Designing a nanobody against an Anaerococcus DUF2922 protein

The target is a DUF2922 domain-containing protein from Anaerococcus: MKNTNSKKLKLYFKDANNTQRTVTIDQAKDTYKDADVSAAMDKIIESQVLETKKGLINSKARAEVETIEKAALDVIQA

The starting nanobody, numbered sequentially rather than by an antibody scheme, is: QWQLVESGGGLVQAGGSLRLSCTASGFTFSISPMGWYRQTAGNEREWVALISSRGRTSYADSVKGRFTISRDNAKNTVYLQMNSLKPEDTAVYYCTAFAEISEYSEKLYWGQGTPVTVSS

Computed backbone of the complex, before any changes:
């Protein structure tokens, strides 16, 4: 039985209407410096490549590292 | 799911040019923003260029005027034309994609990287 453990970096942005937009990075590193993540989010906003129906994302809401652990159960036996 | 394959890296003299290519496999290339970032041997990371699905571009100040990002949606390919290369451009270059997974949610993908060395 194998357990799996994955880390995702989740970046949450907002547009002018307070609509949230989420960018997820799979295979996240074990550690991040807050300032580096904040700067990367600022670059994404500055680039103007992400938008909602109401306009461009224009602010950072939050960021988090999400760890998901999966443990398989043996439910198939002969 | 997305797979990104970079090519076109190599060794070039300062002042020279290279064109990087990145071919994507996936269903939503035409609506996905794409980009390039690079990582130096000292582990400095820098977003280099980004291109929206409609063709709006953004560049780091360090490469503006020398690098050009473009996309060909028919070939699921994004390019980075690098001109007037400097030794400071030496890095591993990674293709990235913002692939939509649902309304208002994307995954950021990147490839394995293609190394570029600029000799003086």
């Amino acid at each position: 039985m194998k357990n799996t453990n994955s880390k995702k970096l989740k970046l949450y942005f907002k547009d002018a209407n307070n609509t949230q937009r989420t960018v997820t990075i799979d295979q996240a590193k074990d550690t991040y410096k807050d300032a580096d993540v904040s700067a990367a989010m600022d670059k994404i906003i500055e680039s103007q490549v992400l938008e909602t129906k109401k306009g461009l994302i224009n602010s950072k809401a939050r960021a988090e590292v999400e760890t998901i652990e999966k443990a398989a159960l043996d439910v198939i036996q002969a | 799911q997305w797979q990104l394959v970079e090519s076109g890296g190599g060794l070039v003299q300062a002042g020279g040019s290279l064109r990087l290519s990145c071919t994507a496999s996936g269903f939503t290339f035409s609506i996905s923003p794409m980009g390039w970032y690079r990582q130096t041997a000292g582990n400095e990371r820098e977003w280099v260029a980004l291109i929206s699905s409609r063709g709006r571009t953004s560049y780091a100040d360090s490469v503006k005027g020398r690098f050009t990002i473009s996309r060909d949606n028919a070939k699921n390919t994004v390019y980075l034309q690098m001109n007037s290369l400097k030794p400071e451009d030496t890095a591993v270059y990674y293709c990235t994609a913002f692939a939509e997974i649902s309304e208002y949610s994307e995954k950021l993908y990147w490839g394995q990287g293609t190394p570029v060395t600029v000799s003086s």

Every structure and binding outcome here is a computed prediction, not a measurement.

What happens when the binder has leucine in place of Ser58, tyrosine in place of Phe98 and threonine in place of Lys107? In the starting design, our first reference, Ser58 touches target Ser47, Phe98 rests against target Val23, Ile44 and Leu50, and Lys107 forms a salt bridge with target Asp26. The variant is predicted to weaken binding. It yields no reliable pose, so the cause is unclear, though a hydroxyl in a greasy site or the missing charge could contribute.

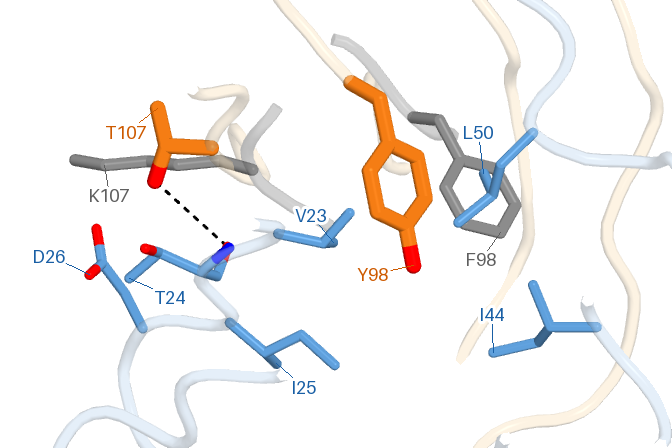
Tyrosine in place of Phe98 and threonine in place of Lys107, with old side chains gray, new ones orange and target residues, including Val23, Asp26 and Leu50, blue. These views use one predicted model apiece and draw its polar contacts as dashes; only those that persist from model to model count as bonds in the text.

What about lysine in place of Arg56, which only grazes target Ser47 and Gln48? The mutation is predicted to be tolerated, with no real gain, so the reference stays. Lysine hydrogen-bonds to target Gln48, apparently adding little.

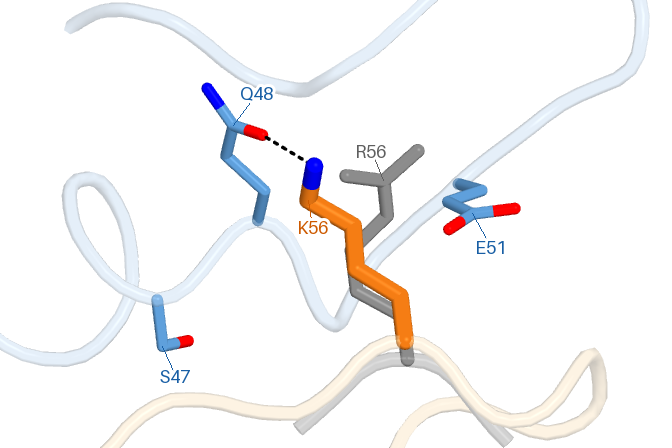
Lysine in place of Arg56, beside target Ser47, Gln48 and Glu51.

How does the binder fare with arginine in place of Ser52, threonine in place of Arg56 and tyrosine in place of Leu108? Ser52 touches target Val49, Arg56 is peripheral, and Leu108 lies against target Ile25 while pairing backbones with Thr24. This set is predicted to be severely damaging and is dropped. The binder cannot be placed with confidence, perhaps because larger side chains crowd positions 52 and 108.

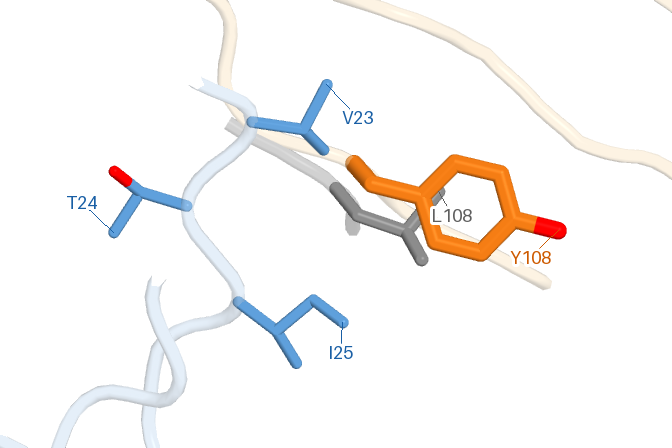
Tyrosine in place of Leu108, beside target Val23, Thr24 and Ile25.

What comes of aspartate in place of Ser52, leucine in place of Phe98 and arginine in place of Leu108? The original residues touch hydrophobic target side chains, including Val49, Val23 and Ile25 respectively. The variant is expected to be a much weaker binder, leaving the reference unchanged. Its pose is uncertain, but charges beside nonpolar surfaces are plausible liabilities.

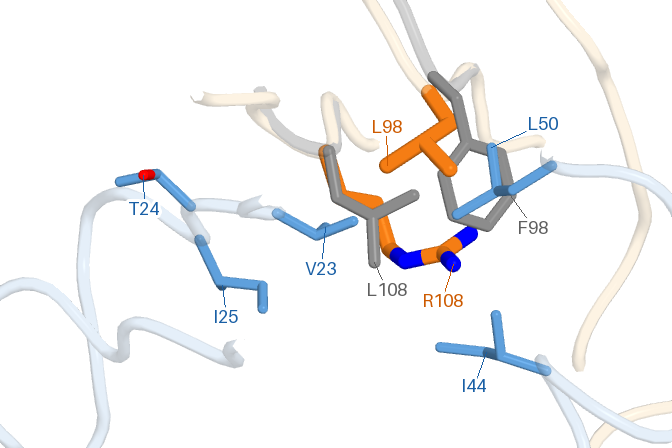
Arginine in place of Leu108 and leucine in place of Phe98, laid onto the earlier pose near target Val23, Ile25 and Leu50.

And tyrosine in place of Phe98, leucine in place of Glu106 and threonine in place of Lys107? Phe98 meets the patch around target Val23, while Glu106 and Lys107 form salt bridges with target Arg21 and Asp26. The combination is expected to hurt and is discarded. No dependable pose emerges. Suspicion falls on the two mutations shared with the first variant, though neither is isolated.

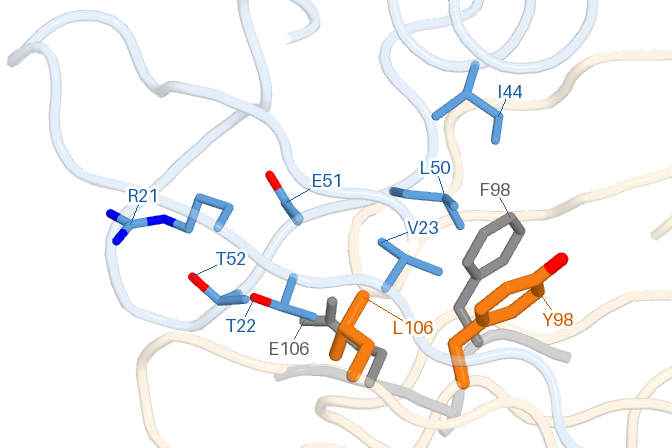
Leucine in place of Glu106 and tyrosine in place of Phe98, near target Arg21, Val23 and Leu50.

What follows from aspartate in place of Ser32, leucine in place of Ser58 and leucine in place of Glu106? Ser32 has no steady partner, Ser58 touches target Ser47, and Glu106 pairs with the backbone of target Thr22 and Thr24 besides bridging to Arg21. This variant is predicted to strengthen binding and becomes the reference. Asp32 only brushes target Leu50, but Leu58 spreads over target Lys43, Ile44, Ser47 and Val49. Leu106 keeps the backbone pairing and trades the salt bridge for contact with target Val23. Burying more nonpolar surface probably helps, although no single mutation can be credited.

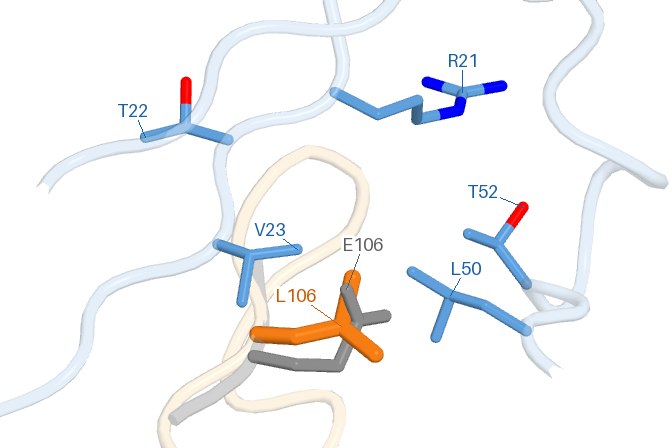
Leucine in place of Glu106, beside target Arg21, Thr22 and Val23.

What of glycine in place of Ser30, glutamate in place of Ser52 and aspartate in place of Glu103? Ser30 grazes target Lys53, Ser52 touches target Val49, and Glu103 makes a salt bridge with target Lys54 and a backbone hydrogen bond to Arg21. Together they are predicted to be harmful and are not kept. Gly30 has no steady contact, Asp103 loses both bonds, and Glu52 puts a possibly unwelcome charge against target Val49.

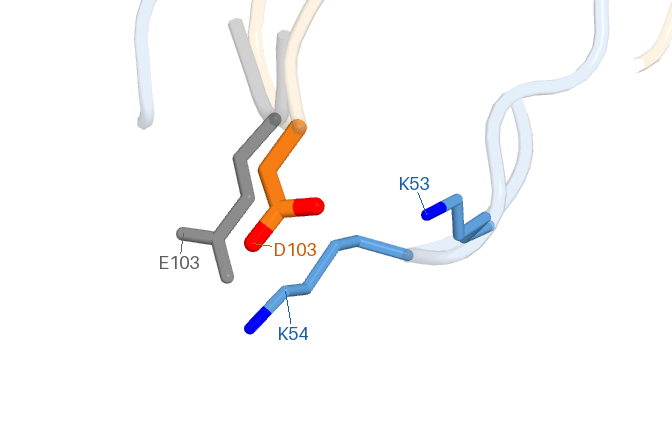
Aspartate in place of Glu103, beside target Lys53 and Lys54.

What does aspartate in place of Glu103, the partner of target Arg21 and Lys54, do alone? It is predicted to be harmless but no improvement, and the reference stands. Both bonds survive, suggesting that the previous setback involves position 30 or 52.

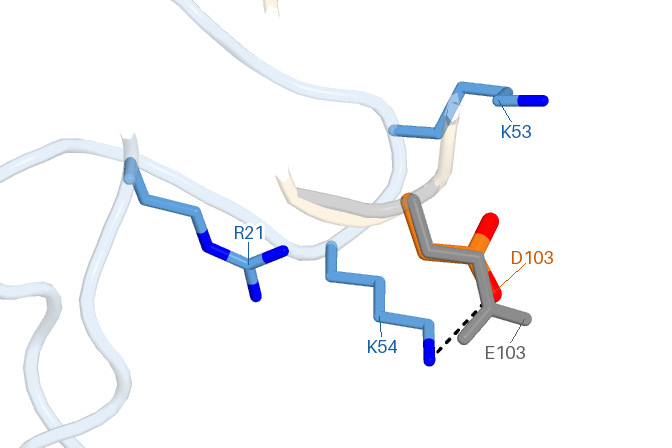
Aspartate in place of Glu103, with target Arg21, Lys53 and Lys54.

What if that mutation joins tryptophan in place of Phe98 and arginine in place of Glu100? In the reference, Phe98 touches target Val23, and Glu100 lies along target Thr52 and Lys53, bonding to the latter's backbone. Predicted binding weakens, so the variant is set aside. Trp98 reaches target Leu50 and Arg100 bonds to the backbone of target Glu51, but the former contacts of position 100 and the salt bridge at 103 disappear. Those losses may outweigh the gains.

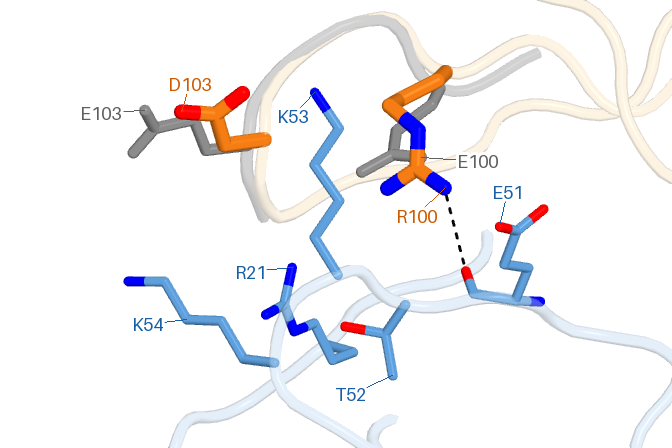
Arginine in place of Glu100 and aspartate in place of Glu103, near target Arg21 and Glu51 through Lys54.

How about alanine in place of Pro33, glutamine in place of Arg56 and glutamine in place of Glu100? Pro33 sits against target Val49 and Leu50, Arg56 now hydrogen-bonds to target Gln48, and Glu100 holds the backbone of target Lys53. The set is predicted to be advantageous and makes the new reference. Ala33 makes only faint contact, Gln56 still touches target Gln48, and Gln100 bonds to the backbones of both target Glu51 and Lys53. Binder Asp32 and Arg54 also gain bonds to this loop's backbone. An amide both donates and accepts hydrogen bonds, which may suit position 100, though its contribution is not isolated.

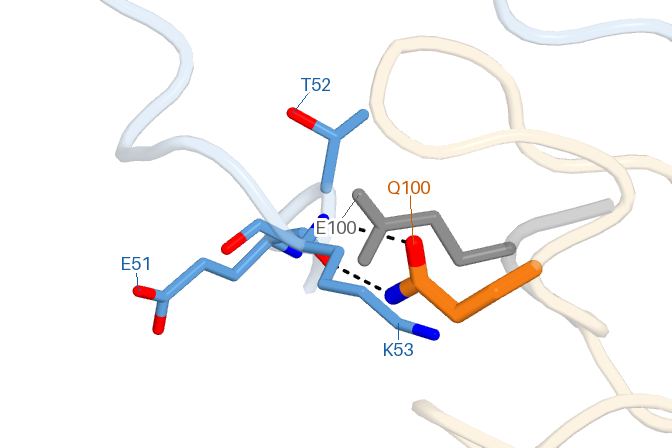
Glutamine in place of Glu100, beside target Glu51, Thr52 and Lys53.

What results from tryptophan in place of Ile51, phenylalanine in place of Arg54 and histidine in place of Gln100? Ile51 hardly reaches target Val49. Arg54 bonds to the backbones of target Gln48 and Val49 and forms a salt bridge with Glu51, while Gln100 holds the same loop. The variant is expected to be a far weaker binder and is dropped. No trustworthy pose remains, possibly because the rings cannot reproduce those polar bonds.

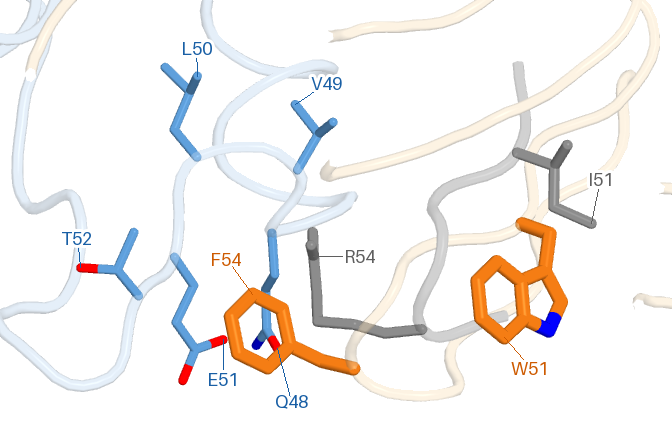
Phenylalanine in place of Arg54 and tryptophan in place of Ile51, near target Gln48 through Thr52.

And simply serine in place of Arg54, the partner of target Gln48, Val49 and Glu51? This is predicted to be damaging, so arginine stays. Serine scarcely reaches target Glu51, which now lies close to the like-charged binder Asp32. Arginine probably supplies both reach and charge balance.

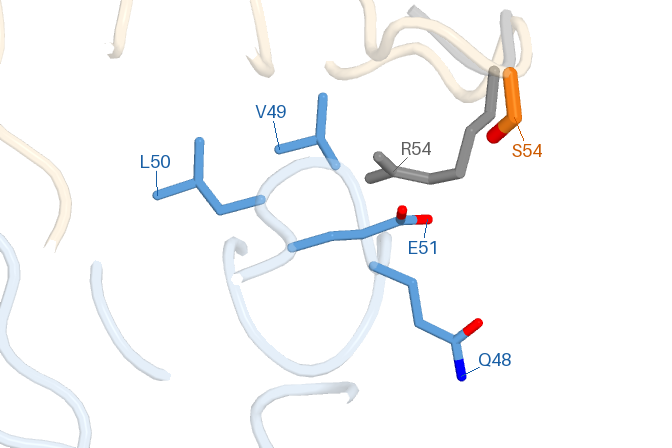
Serine in place of Arg54, beside target Gln48, Val49 and Glu51.

What does asparagine in place of Leu108 do, where leucine touches target Ile25 and pairs backbones with Thr24? The mutation is predicted to be helpful and enters the reference. Asparagine keeps both contacts and adds a hydrogen bond to the backbone of target Asp26. A compact amide seems well suited to extending the bonding along this strand.

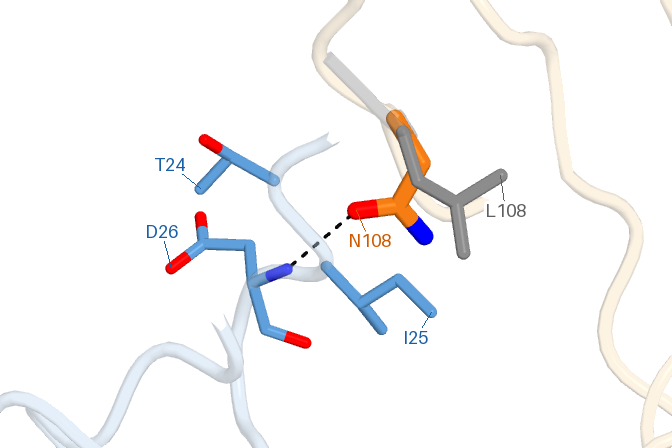
Asparagine in place of Leu108, beside target Thr24, Ile25 and Asp26.

How does histidine in place of Leu58 fare, where leucine covers target Lys43, Ser47 and Val49? It is expected to hurt, and leucine is retained. Histidine keeps only the contact with target Ser47, so its flat, polar ring probably fits this surface less well.

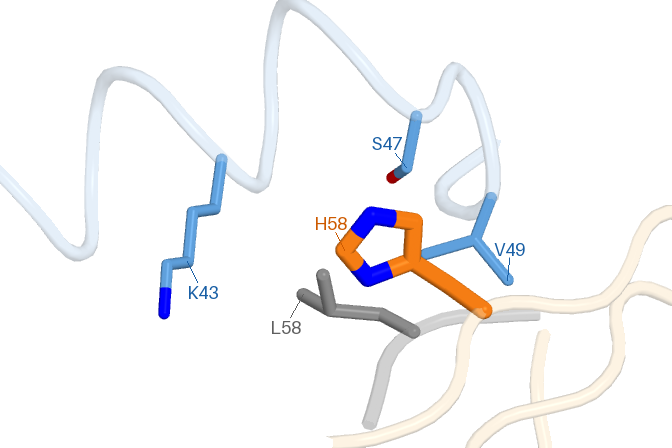
Histidine in place of Leu58, beside target Lys43, Ser47 and Val49.

What happens with asparagine in place of Glu103, leucine in place of Ser105 and asparagine in place of Lys107? Glu103 and Lys107 form salt bridges with target Lys54 and Asp26, while Ser105 skims target Thr22 and Thr52. The variant is predicted to weaken binding sharply and is not adopted. Asn103 adds backbone hydrogen bonds and Leu105 settles against target Thr22, but both salt bridges vanish. That is a likely cost, though leucine may contribute.

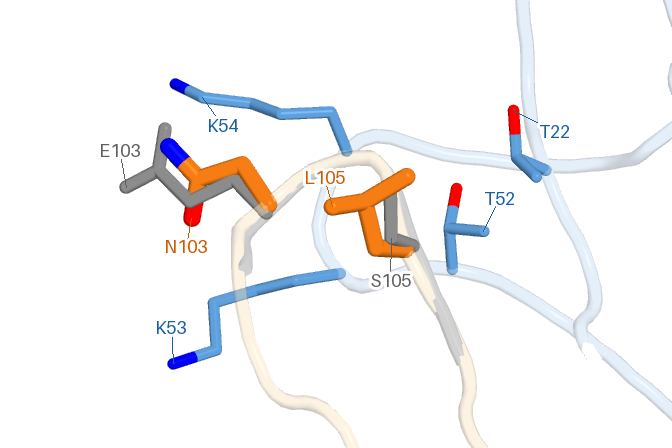
Asparagine in place of Glu103 and leucine in place of Ser105, near target Thr22 and Thr52 through Lys54.

What about proline in place of Glu103, threonine in place of Lys107 and leucine in place of Asn108? The outgoing residues supply those same salt bridges and the bond to the backbone of target Asp26. The combination is predicted to be harmful, so the reference holds. Backbone pairing persists, but all three side-chain bonds go, suggesting that pairing alone cannot make up for them.

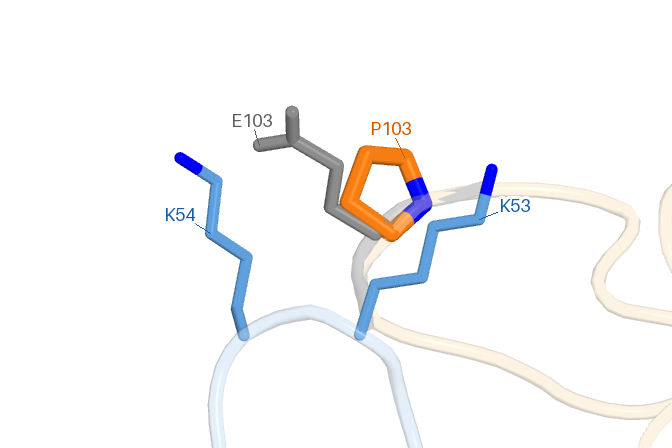
Proline in place of Glu103, beside target Lys53 and Lys54.

What comes of arginine in place of Asp32, which hydrogen-bonds to the backbone of target Glu51? The variant is expected to be a weaker binder, and aspartate stays. Arginine finds no steady contact, probably because its side chain cannot accept that hydrogen bond. Gains elsewhere, including a salt bridge from binder Asp61 to target Lys43, apparently do not compensate.

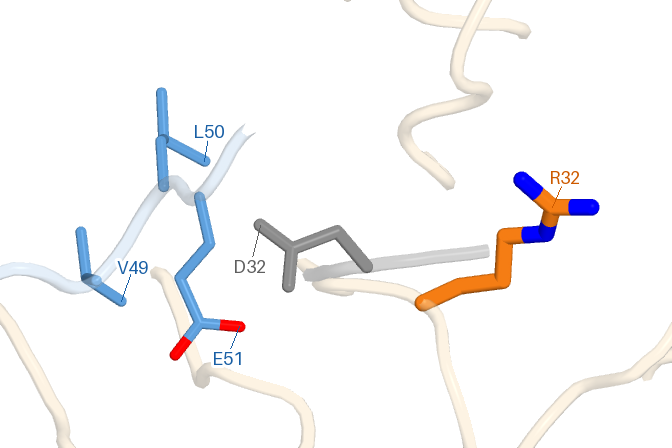
Arginine in place of Asp32, beside target Val49, Leu50 and Glu51.

The best design overall, predicted to bind far more strongly than the start, carries Asp32, Ala33, Gln56, Leu58, Gln100, Leu106 and Asn108: QWQLVESGGGLVQAGGSLRLSCTASGFTFSIDAMGWYRQTAGNEREWVALISSRGQTLYADSVKGRFTISRDNAKNTVYLQMNSLKPEDTAVYYCTAFAQISEYSLKNYWGQGTPVTVSS

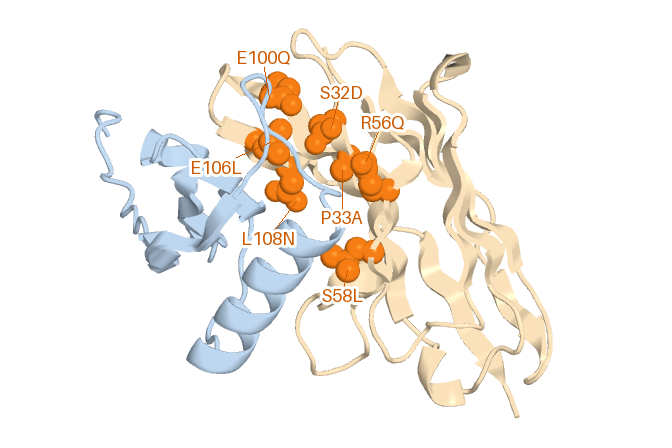
The final complex, with the target pale blue, the binder pale orange and side chains that differ from the start as orange spheres.

The predictions favor a binder whose CDR3 loop pairs with the target strand at Thr22 and Thr24, using the backbones of Tyr104, Leu106 and Asn108, with the small amide at 108 also reaching target Asp26. They favor hydrophobic side chains at binder positions 98 and 106 over target Val23 and Leu50, and leucine at 58 against target Lys43, Ser47 and Val49.

Along the target loop from Gln48 to Lys54, the models prefer side chains that bond to backbone: aspartate at binder position 32, arginine at 54 and glutamine at 100. They also favor matched charges, with binder Arg54 facing target Glu51, an acid at 103 facing target Lys54, and Lys107 facing target Asp26. Single mutations support the choices at 32, 54, 58 and 108, while the others rest mainly on combined mutations and modelled contacts.

The predictions argue against reversing the charge at 32, shortening Arg54 to serine or putting histidine at 58. More tentatively, they discourage removing the salt bridges at 103 and 107, replacing Phe98, placing a charge at 52 or adding bulk at 108.